# Designing a minibinder for a host attachment protein

The target was the host attachment protein from Rhodospirillales.

Target sequence: MARNQLPNYWVLLADGHHARLLEGGRPFDSLTGVDGGVIEPSDGAHAYAHDIMSDRPGRSFNSADSRRSAMEPQTDPQRLEKTRFAQKLAAILDAGATAQRFERLIIAAPAPVLGDLRHSLGPAARDKVVAEIDKDLVKTPSTDLGRHLLNAIGF

Starting binder sequence: PEPSIYEYMDMALVLRAEVRRAEERLRSARALKRELRRVKRLFRRRARLDAAAGYTSSPLHQKALKVVAAHQ

Predicted structure:
């Protein structure tokens, strides 16, 4: 390990609806936003899996029989949106890893989101993950993040 | 000069991630060993059923029945 320079960290905070992406060489002391730092579903970013919605299954089924729910909701649109959001986050992390924008990655999110991210991440980003934290820290102020990260990691 | 507290934190995070990956590989190996033991149990059960029915189909089959009969 080289003593001359601390590696750059990326820290992803996500909760399935919103995400904050932060960076720094001292993740327990100071972090700043990456390219604005806030990531939202469909907030102007191109969807890499945009063809999923072109199947049009919800439109036909809903118009035919769903005056009242048929006792079995066929597709959970919120679940699909969360899966697409995790894919968007994974694509951002993969691109950053490939571009060598970070050497270490910390992900803090609820377990279902962590699972979705783990499924979607490519090897470049996956190999840089040094911690996964099962906590929703998206709304934690940046001045408190270091303490929360340190406590969750458990040195 | 000694590493800073931040360098020690970085080293610890990397080592913790390596330990976790090694433990995942170990868990996968342990899961395969459990499945092997399950298959061996089914093999022994089948051999006992064949022996009780007086069924053998080859010299290897006979040898397997003897091996199973020698166990308690």
């Amino acid at each position: 390990m080289a003593r001359n320079q601390l590696p750059n960290y990326w820290v992803l905070l996500a909760d399935g609806h919103h995400a904050r992406l932060l960076e720094g060489g001292r993740p327990f002391d100071s972090l700043t936003g990456v390219d604005g730092g806030v990531i939202e579903p469909s907030d102007g970013a191109h969807a890499y899996a945009h063809d999923i919605m072109s199947d049009r299954p919800g439109r036909s089924f809903n118009s035919a029989d769903s005056r009242r729910s048929a006792m079995e909701p066929q597709t959970d649109p919120q679940r699909l949106e969360k899966t697409r959001f995790a894919q968007k986050l994974a694509a951002i992390l993969d691109a950053g890893a490939t571009a060598q924008r970070f050497e270490r990655l910390i992900i803090a999110a609820p377990a279902p989101v962590l699972g979705d991210l783990r499924h979607s991440l490519g090897p470049a980003a996956r190999d840089k993950v040094v911690a996964e934290i099962d906590k929703d820290l998206v709304k934690t102020p940046s001045t408190d993040l270091g303490r929360h990260l340190l406590n969750a990691i458990g040195f | 000069p000694e590493p800073s507290i931040y360098e020690y934190m970085d080293m610890a995070l990397v080592l913790r991630a390596e330990v976790r990956r090694a433990e995942e590989r170990l868990r996968s190996a342990r899961a395969l060993k459990r499945e092997l033991r399950r298959v061996k149990r089914l093999f022994r059960r089948r051999a006992r059923l064949d022996a009780a029915a007086g069924y053998t189909s080859s010299p290897l089959h006979q040898k397997a029945l003897k091996v199973v009969a020698a166990h308690q």

Every structure and outcome here was predicted by a model, and none was verified by measurement.

## Step 1: K40Q + K63W

For binding to the target, K40Q + K63W was predicted to be inconsequential. Neither binder lysine, K40 on helix 2 or K63 on helix 3, had been in steady contact with the target. The variant could not be placed reliably, and the starting design stayed.

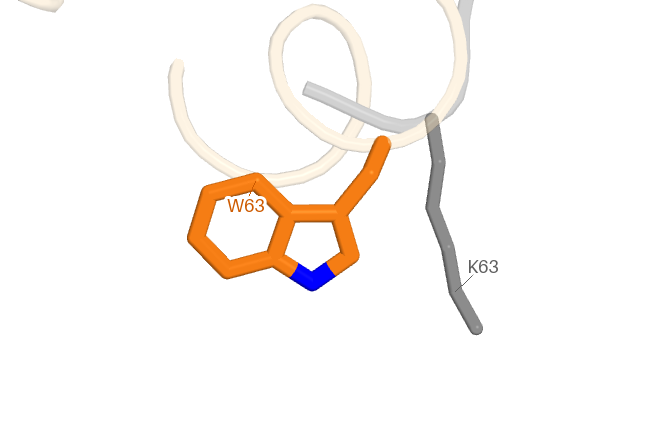
K63W overlaid on the earlier pose, with the old side chain gray and the new one orange; target residues, blue in other close-ups, are too distant to appear. Each close-up shows one of several predicted models, with close polar atoms joined by dashes; a bond that most other predictions lack is treated as absent in the text.

## Step 2: D10L + R16E

For the D10L + R16E variant, binding was expected to be weaker than the starting design's. On binder helix 1, D10 had formed a salt bridge with target R104 and a hydrogen bond with target Y9, while R16 had bonded to the backbone of target I153. Leucine cannot replace those polar contacts, and glutamate reverses arginine's charge, so either could have hurt. Both were dropped.

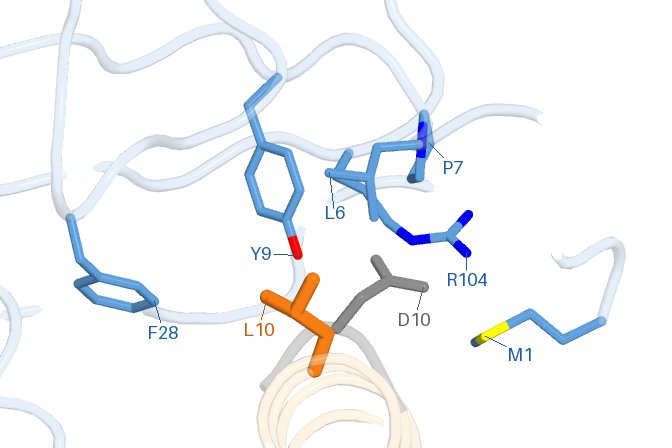
D10L overlaid on the earlier pose, near target P7, Y9 and R104.

## Step 3: E2Y + R21L

The affinity prediction for E2Y + R21L pointed down, and the pair was discarded. Binder E2, in a loop, had no regular partner, but R21 on helix 1 had hydrogen-bonded to the backbone of target V129. A leucine side chain cannot do that, making R21L the likelier cause.

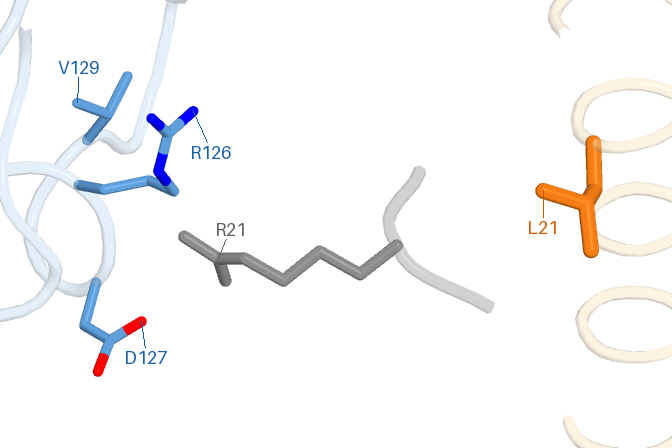
R21L overlaid on the earlier pose, beside target R126, D127 and V129.

## Step 4: S4T + R27E + Q62H

Now, when it came to S4T + R27E + Q62H, predicted binding got far better. Yet binder loop positions 4 and 27 and helix 3 position 62 made no lasting target contact, before or after. The gains appeared elsewhere: binder E24 formed a salt bridge with target R118, and binder K40 and F43 settled against target F155. The effect was presumably indirect, and we can't credit any one mutation. All three were carried forward in the best design so far.

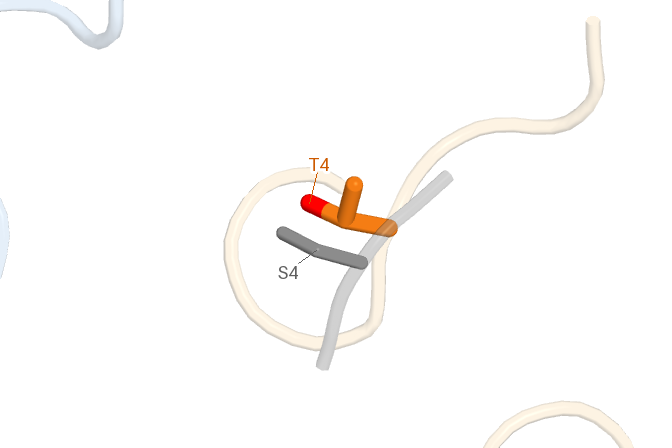
S4T, with no target residue near enough to show.

## Step 5: E7P + R21L

For binding, E7P + R21L was predicted to be very harmful. Binder E7 had rested against target L6, and R21 by now bonded to the backbone of target R126, D127 and V129. Leucine would forfeit those bonds, and proline may have distorted helix 1. Neither was kept.

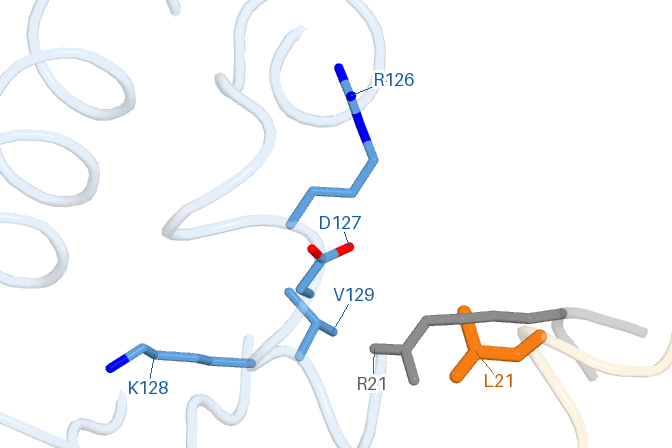
R21L superimposed on the earlier pose, alongside target R126 through V129.

## Step 6: P1A + E24D

For the P1A + E24D variant, expected binding was on par with the best design so far, which stayed in place. The binder's first residue had no steady partner either way. On helix 1, the shorter D24 lost the salt bridge to target R118. Hydrogen bonds from binder R21 to target R126 and from binder K63 to target N151 also disappeared, suggesting that these particular contacts were dispensable.

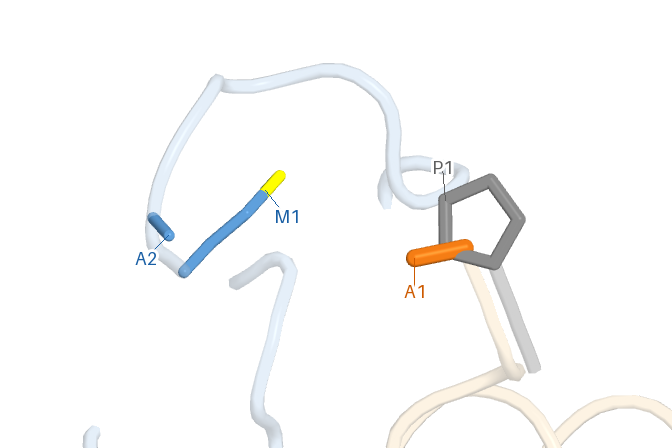
P1A with target M1 and A2.

## Step 7: D10E + R16H

Predicted affinity dropped sharply with D10E + R16H, which was rejected. Glutamate kept the charge at binder position 10, but its extra length may have spoiled the fit with target Y9 and R104. Histidine, shorter than arginine and mostly neutral, may have missed the backbone of target I153. Without a dependable pose, both ideas remained guesses.

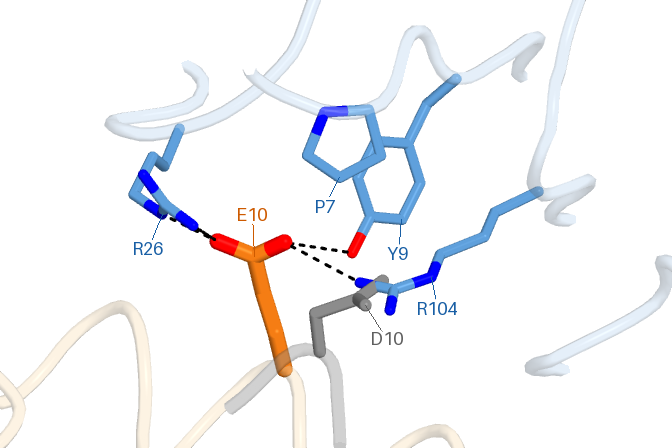
D10E among target P7, Y9, R26 and R104.

## Step 8: Y6E + A12V + R21F

When it came to Y6E + A12V + R21F, modelled binding got far worse. On binder helix 1, Y6 had lain against target L6, R26 and D29, hydrogen-bonding to D29. Glutamate would remove the ring and bring like charges together, while phenylalanine could not supply binder R21's backbone bonds. A12V added bulk beside target F155, but its own effect was hidden. The set was dropped.

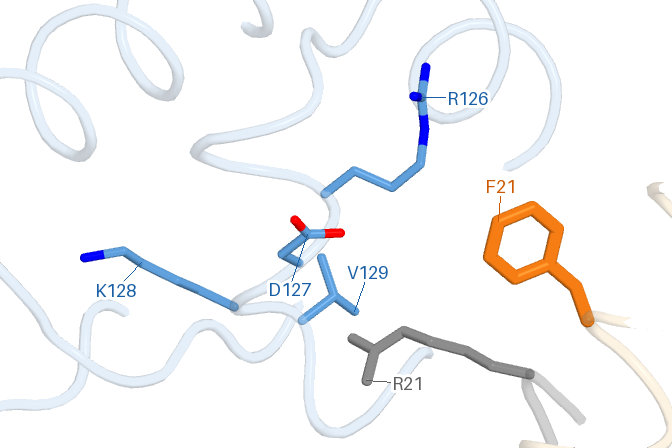
R21F overlaid on the earlier pose, next to target R126 through V129.

## Step 9: A12F + L13Q + K40M

For binding to the target, A12F + L13Q + K40M was computed to be very damaging, and it went no further. Binder L13, on helix 1, had nestled among target Y9, F28, V130 and I153, a hydrophobic patch that probably suited polar glutamine poorly. Binder A12 and K40 had both touched target F155, so their replacements may have contributed too.

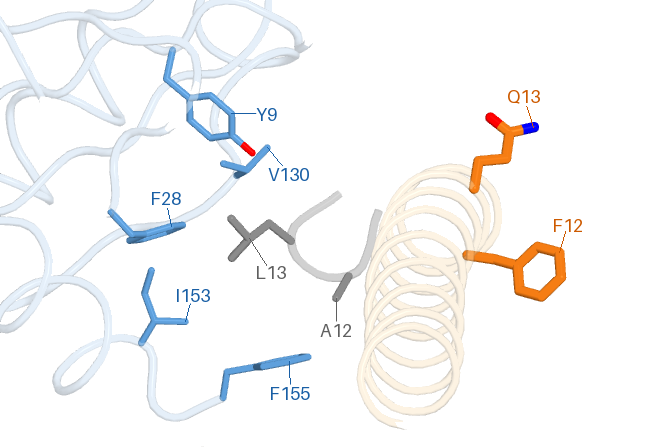
L13Q + A12F overlaid on the earlier pose, with target Y9, F28, V130, I153 and F155.

## Step 10: E7W + R16I

For the E7W + R16I variant, binding was expected to be far weaker than that of the best design so far. Isoleucine could not reproduce binder R16's hydrogen bond to the backbone of target I153, and tryptophan may have crowded target L6, where binder E7 had rested. Both were discarded.

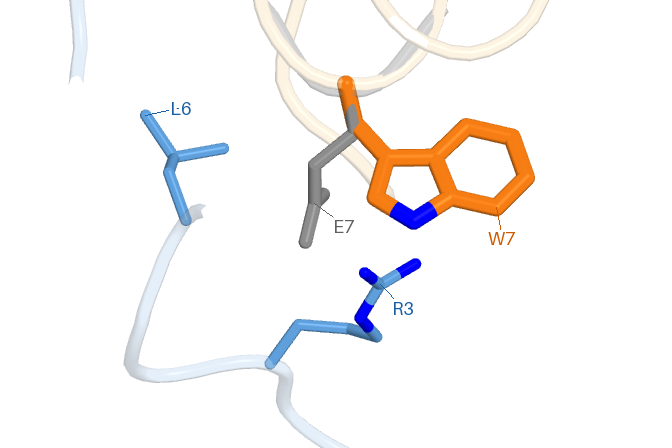
E7W superimposed on the earlier pose, near target R3 and L6.

## Step 11: P1N + Y6F

The affinity prediction fell steeply for P1N + Y6F, so neither was retained. Binder P1 had no stable contact, which directs our attention to Y6. Phenylalanine kept the ring but lacked the hydroxyl, suggesting that the hydrogen bond to target D29 mattered, although Y6F was never tested alone.

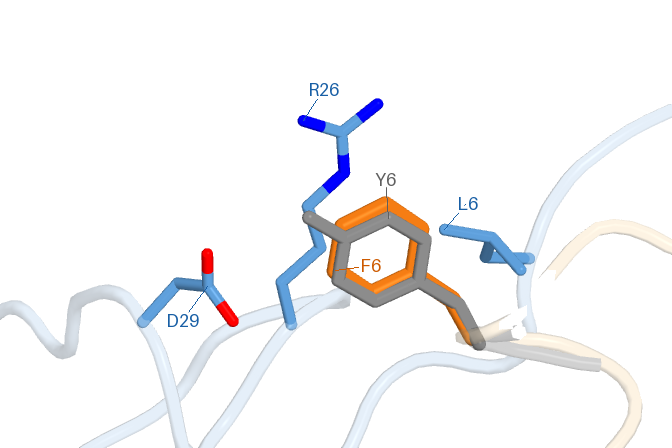
Y6F beside target L6, R26 and D29.

## Step 12: K63W + V67R

Now, with K63W + V67R, predicted binding got better. On binder helix 3, W63 preserved lysine's contact with target L150 and its hydrogen bond to N151, and its broad ring also reached F155. Binder V67 had only grazed target F155, whereas R67 leaned on it and bonded to its backbone. Fuller coverage of F155 plausibly helped, even as the salt bridge to target R118 disappeared. The pair joined the best design so far.

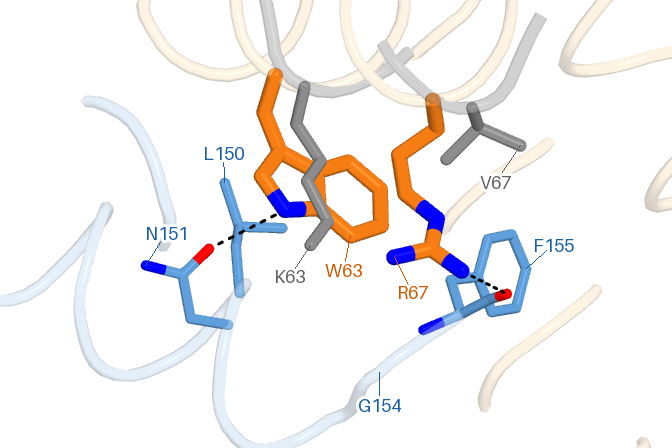
K63W + V67R with target L150, N151, G154 and F155.

## Step 13: T56G + W63Y

For binding, T56G + W63Y was predicted to be very harmful. Tyrosine may have fitted target L150, N151 and F155 less well than tryptophan. But lysine had been tolerated there, so glycine may instead have loosened the binder loop, even though T56 had no steady target contact. Both were left behind.

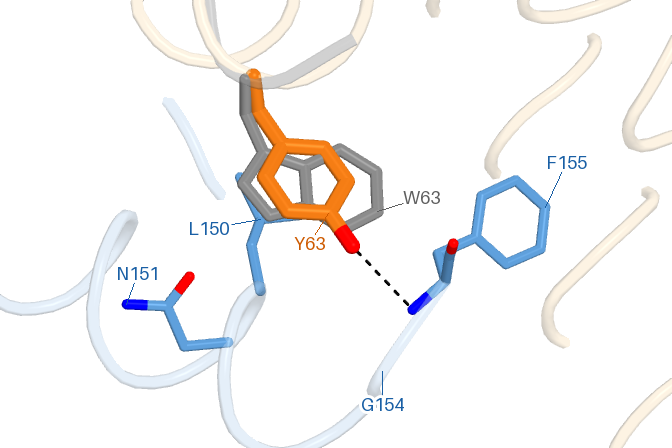
W63Y near target L150, N151, G154 and F155.

## Step 14: D10P + L13I + R67L

For the D10P + L13I + R67L variant, expected binding was much weaker than that of the best design so far. Proline removed the carboxylate that had engaged target Y9 and R104, and probably disrupted binder helix 1. Isoleucine changed the shape facing the hydrophobic patch, and leucine could not bond to the backbone of target F155 as arginine had. Their effects were inseparable, and none was kept.

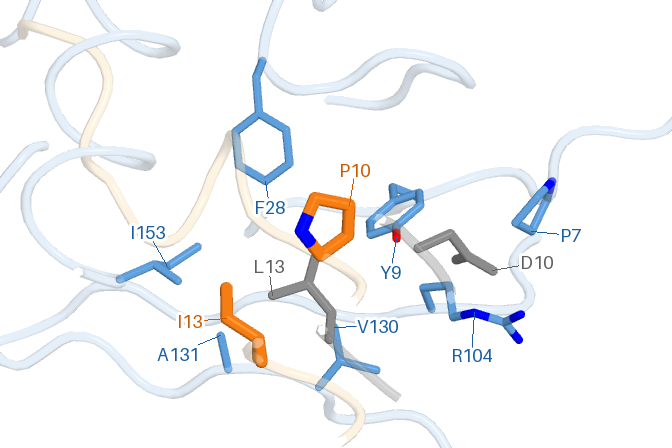
L13I + D10P overlaid on the earlier pose, among target P7, Y9, F28, R104, V130 and I153.

## Step 15: A12V + R67V

Predicted affinity went up with A12V + R67V, and both were carried forward. Binder V12 presented a larger hydrophobic side chain to target F155, while the restored V67 touched F155 without arginine's hydrogen bond. Binder R16 and K40 gained bonds to the backbone of target G154 and F155, respectively, and binder E7 regained contact with target L6. Meanwhile, binder M9 left F155, and W63 lost its bond to target N151. A snugger fit around the target's C-terminus may explain the gain, though neither mutation was isolated.

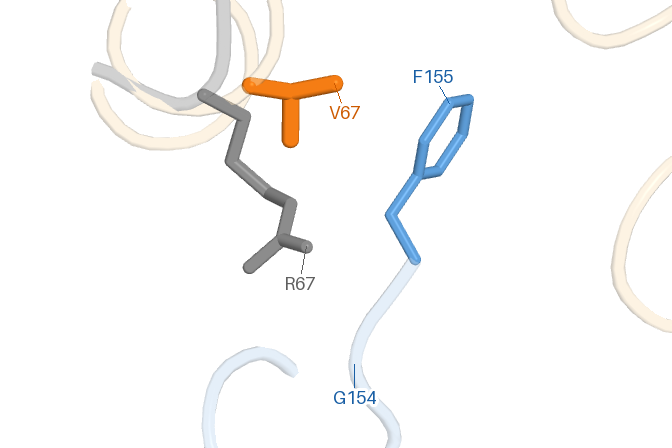
R67V beside target G154 and F155.

## Step 16: E7K + D10L + L60I

When it came to E7K + D10L + L60I, computed binding got far worse. Leucine again removed binder D10's polar link to target Y9 and R104, a likely cause. However, E7K also reversed a charge beside target L6, and L60I reshaped a helix 3 residue that had touched target L150 and bonded through its backbone to target D29. The set was rejected.

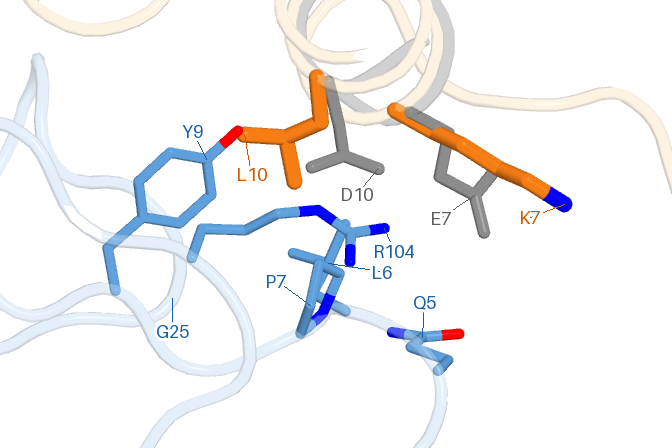
D10L + E7K overlaid on the earlier pose, with target L6, P7, Y9 and R104.

## The final design and what the target favored

The best design overall came from step 15 and carried S4T + A12V + R27E + Q62H + K63W. It was predicted to bind far better than the start, with a confidently modelled interface.

Final binder sequence: PEPTIYEYMDMVLVLRAEVRRAEERLESARALKRELRRVKRLFRRRARLDAAAGYTSSPLHHWALKVVAAHQ

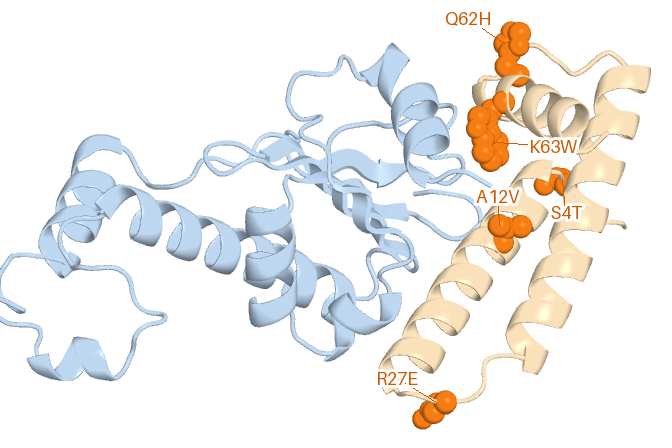
The final complex, with the target pale blue, the binder pale orange and side chains that differ from the start as orange spheres.

So what did this target want? On binder helix 1, the predictions favored a tyrosine at position 6 for target D29, an aspartate at 10 for target Y9 and R104, and a leucine at 13 for the hydrophobic patch. They also favored arginines at 16 and 21, long hydrogen-bond donors able to reach the target's backbone.

Around target F155, they favored a largely hydrophobic enclosure from all three binder helices: valines at 12 and 67, F43 and W63, with K40 bonding to the backbone. The salt bridge to target R118 appeared optional, while mutations away from the interface could matter greatly.

The predictions argued against prolines in helix 1, a polar residue at 13, and replacing binder Y6, D10, R16 or R21, even conservatively. Every step combined mutations, though, so each of these preferences remained an inference.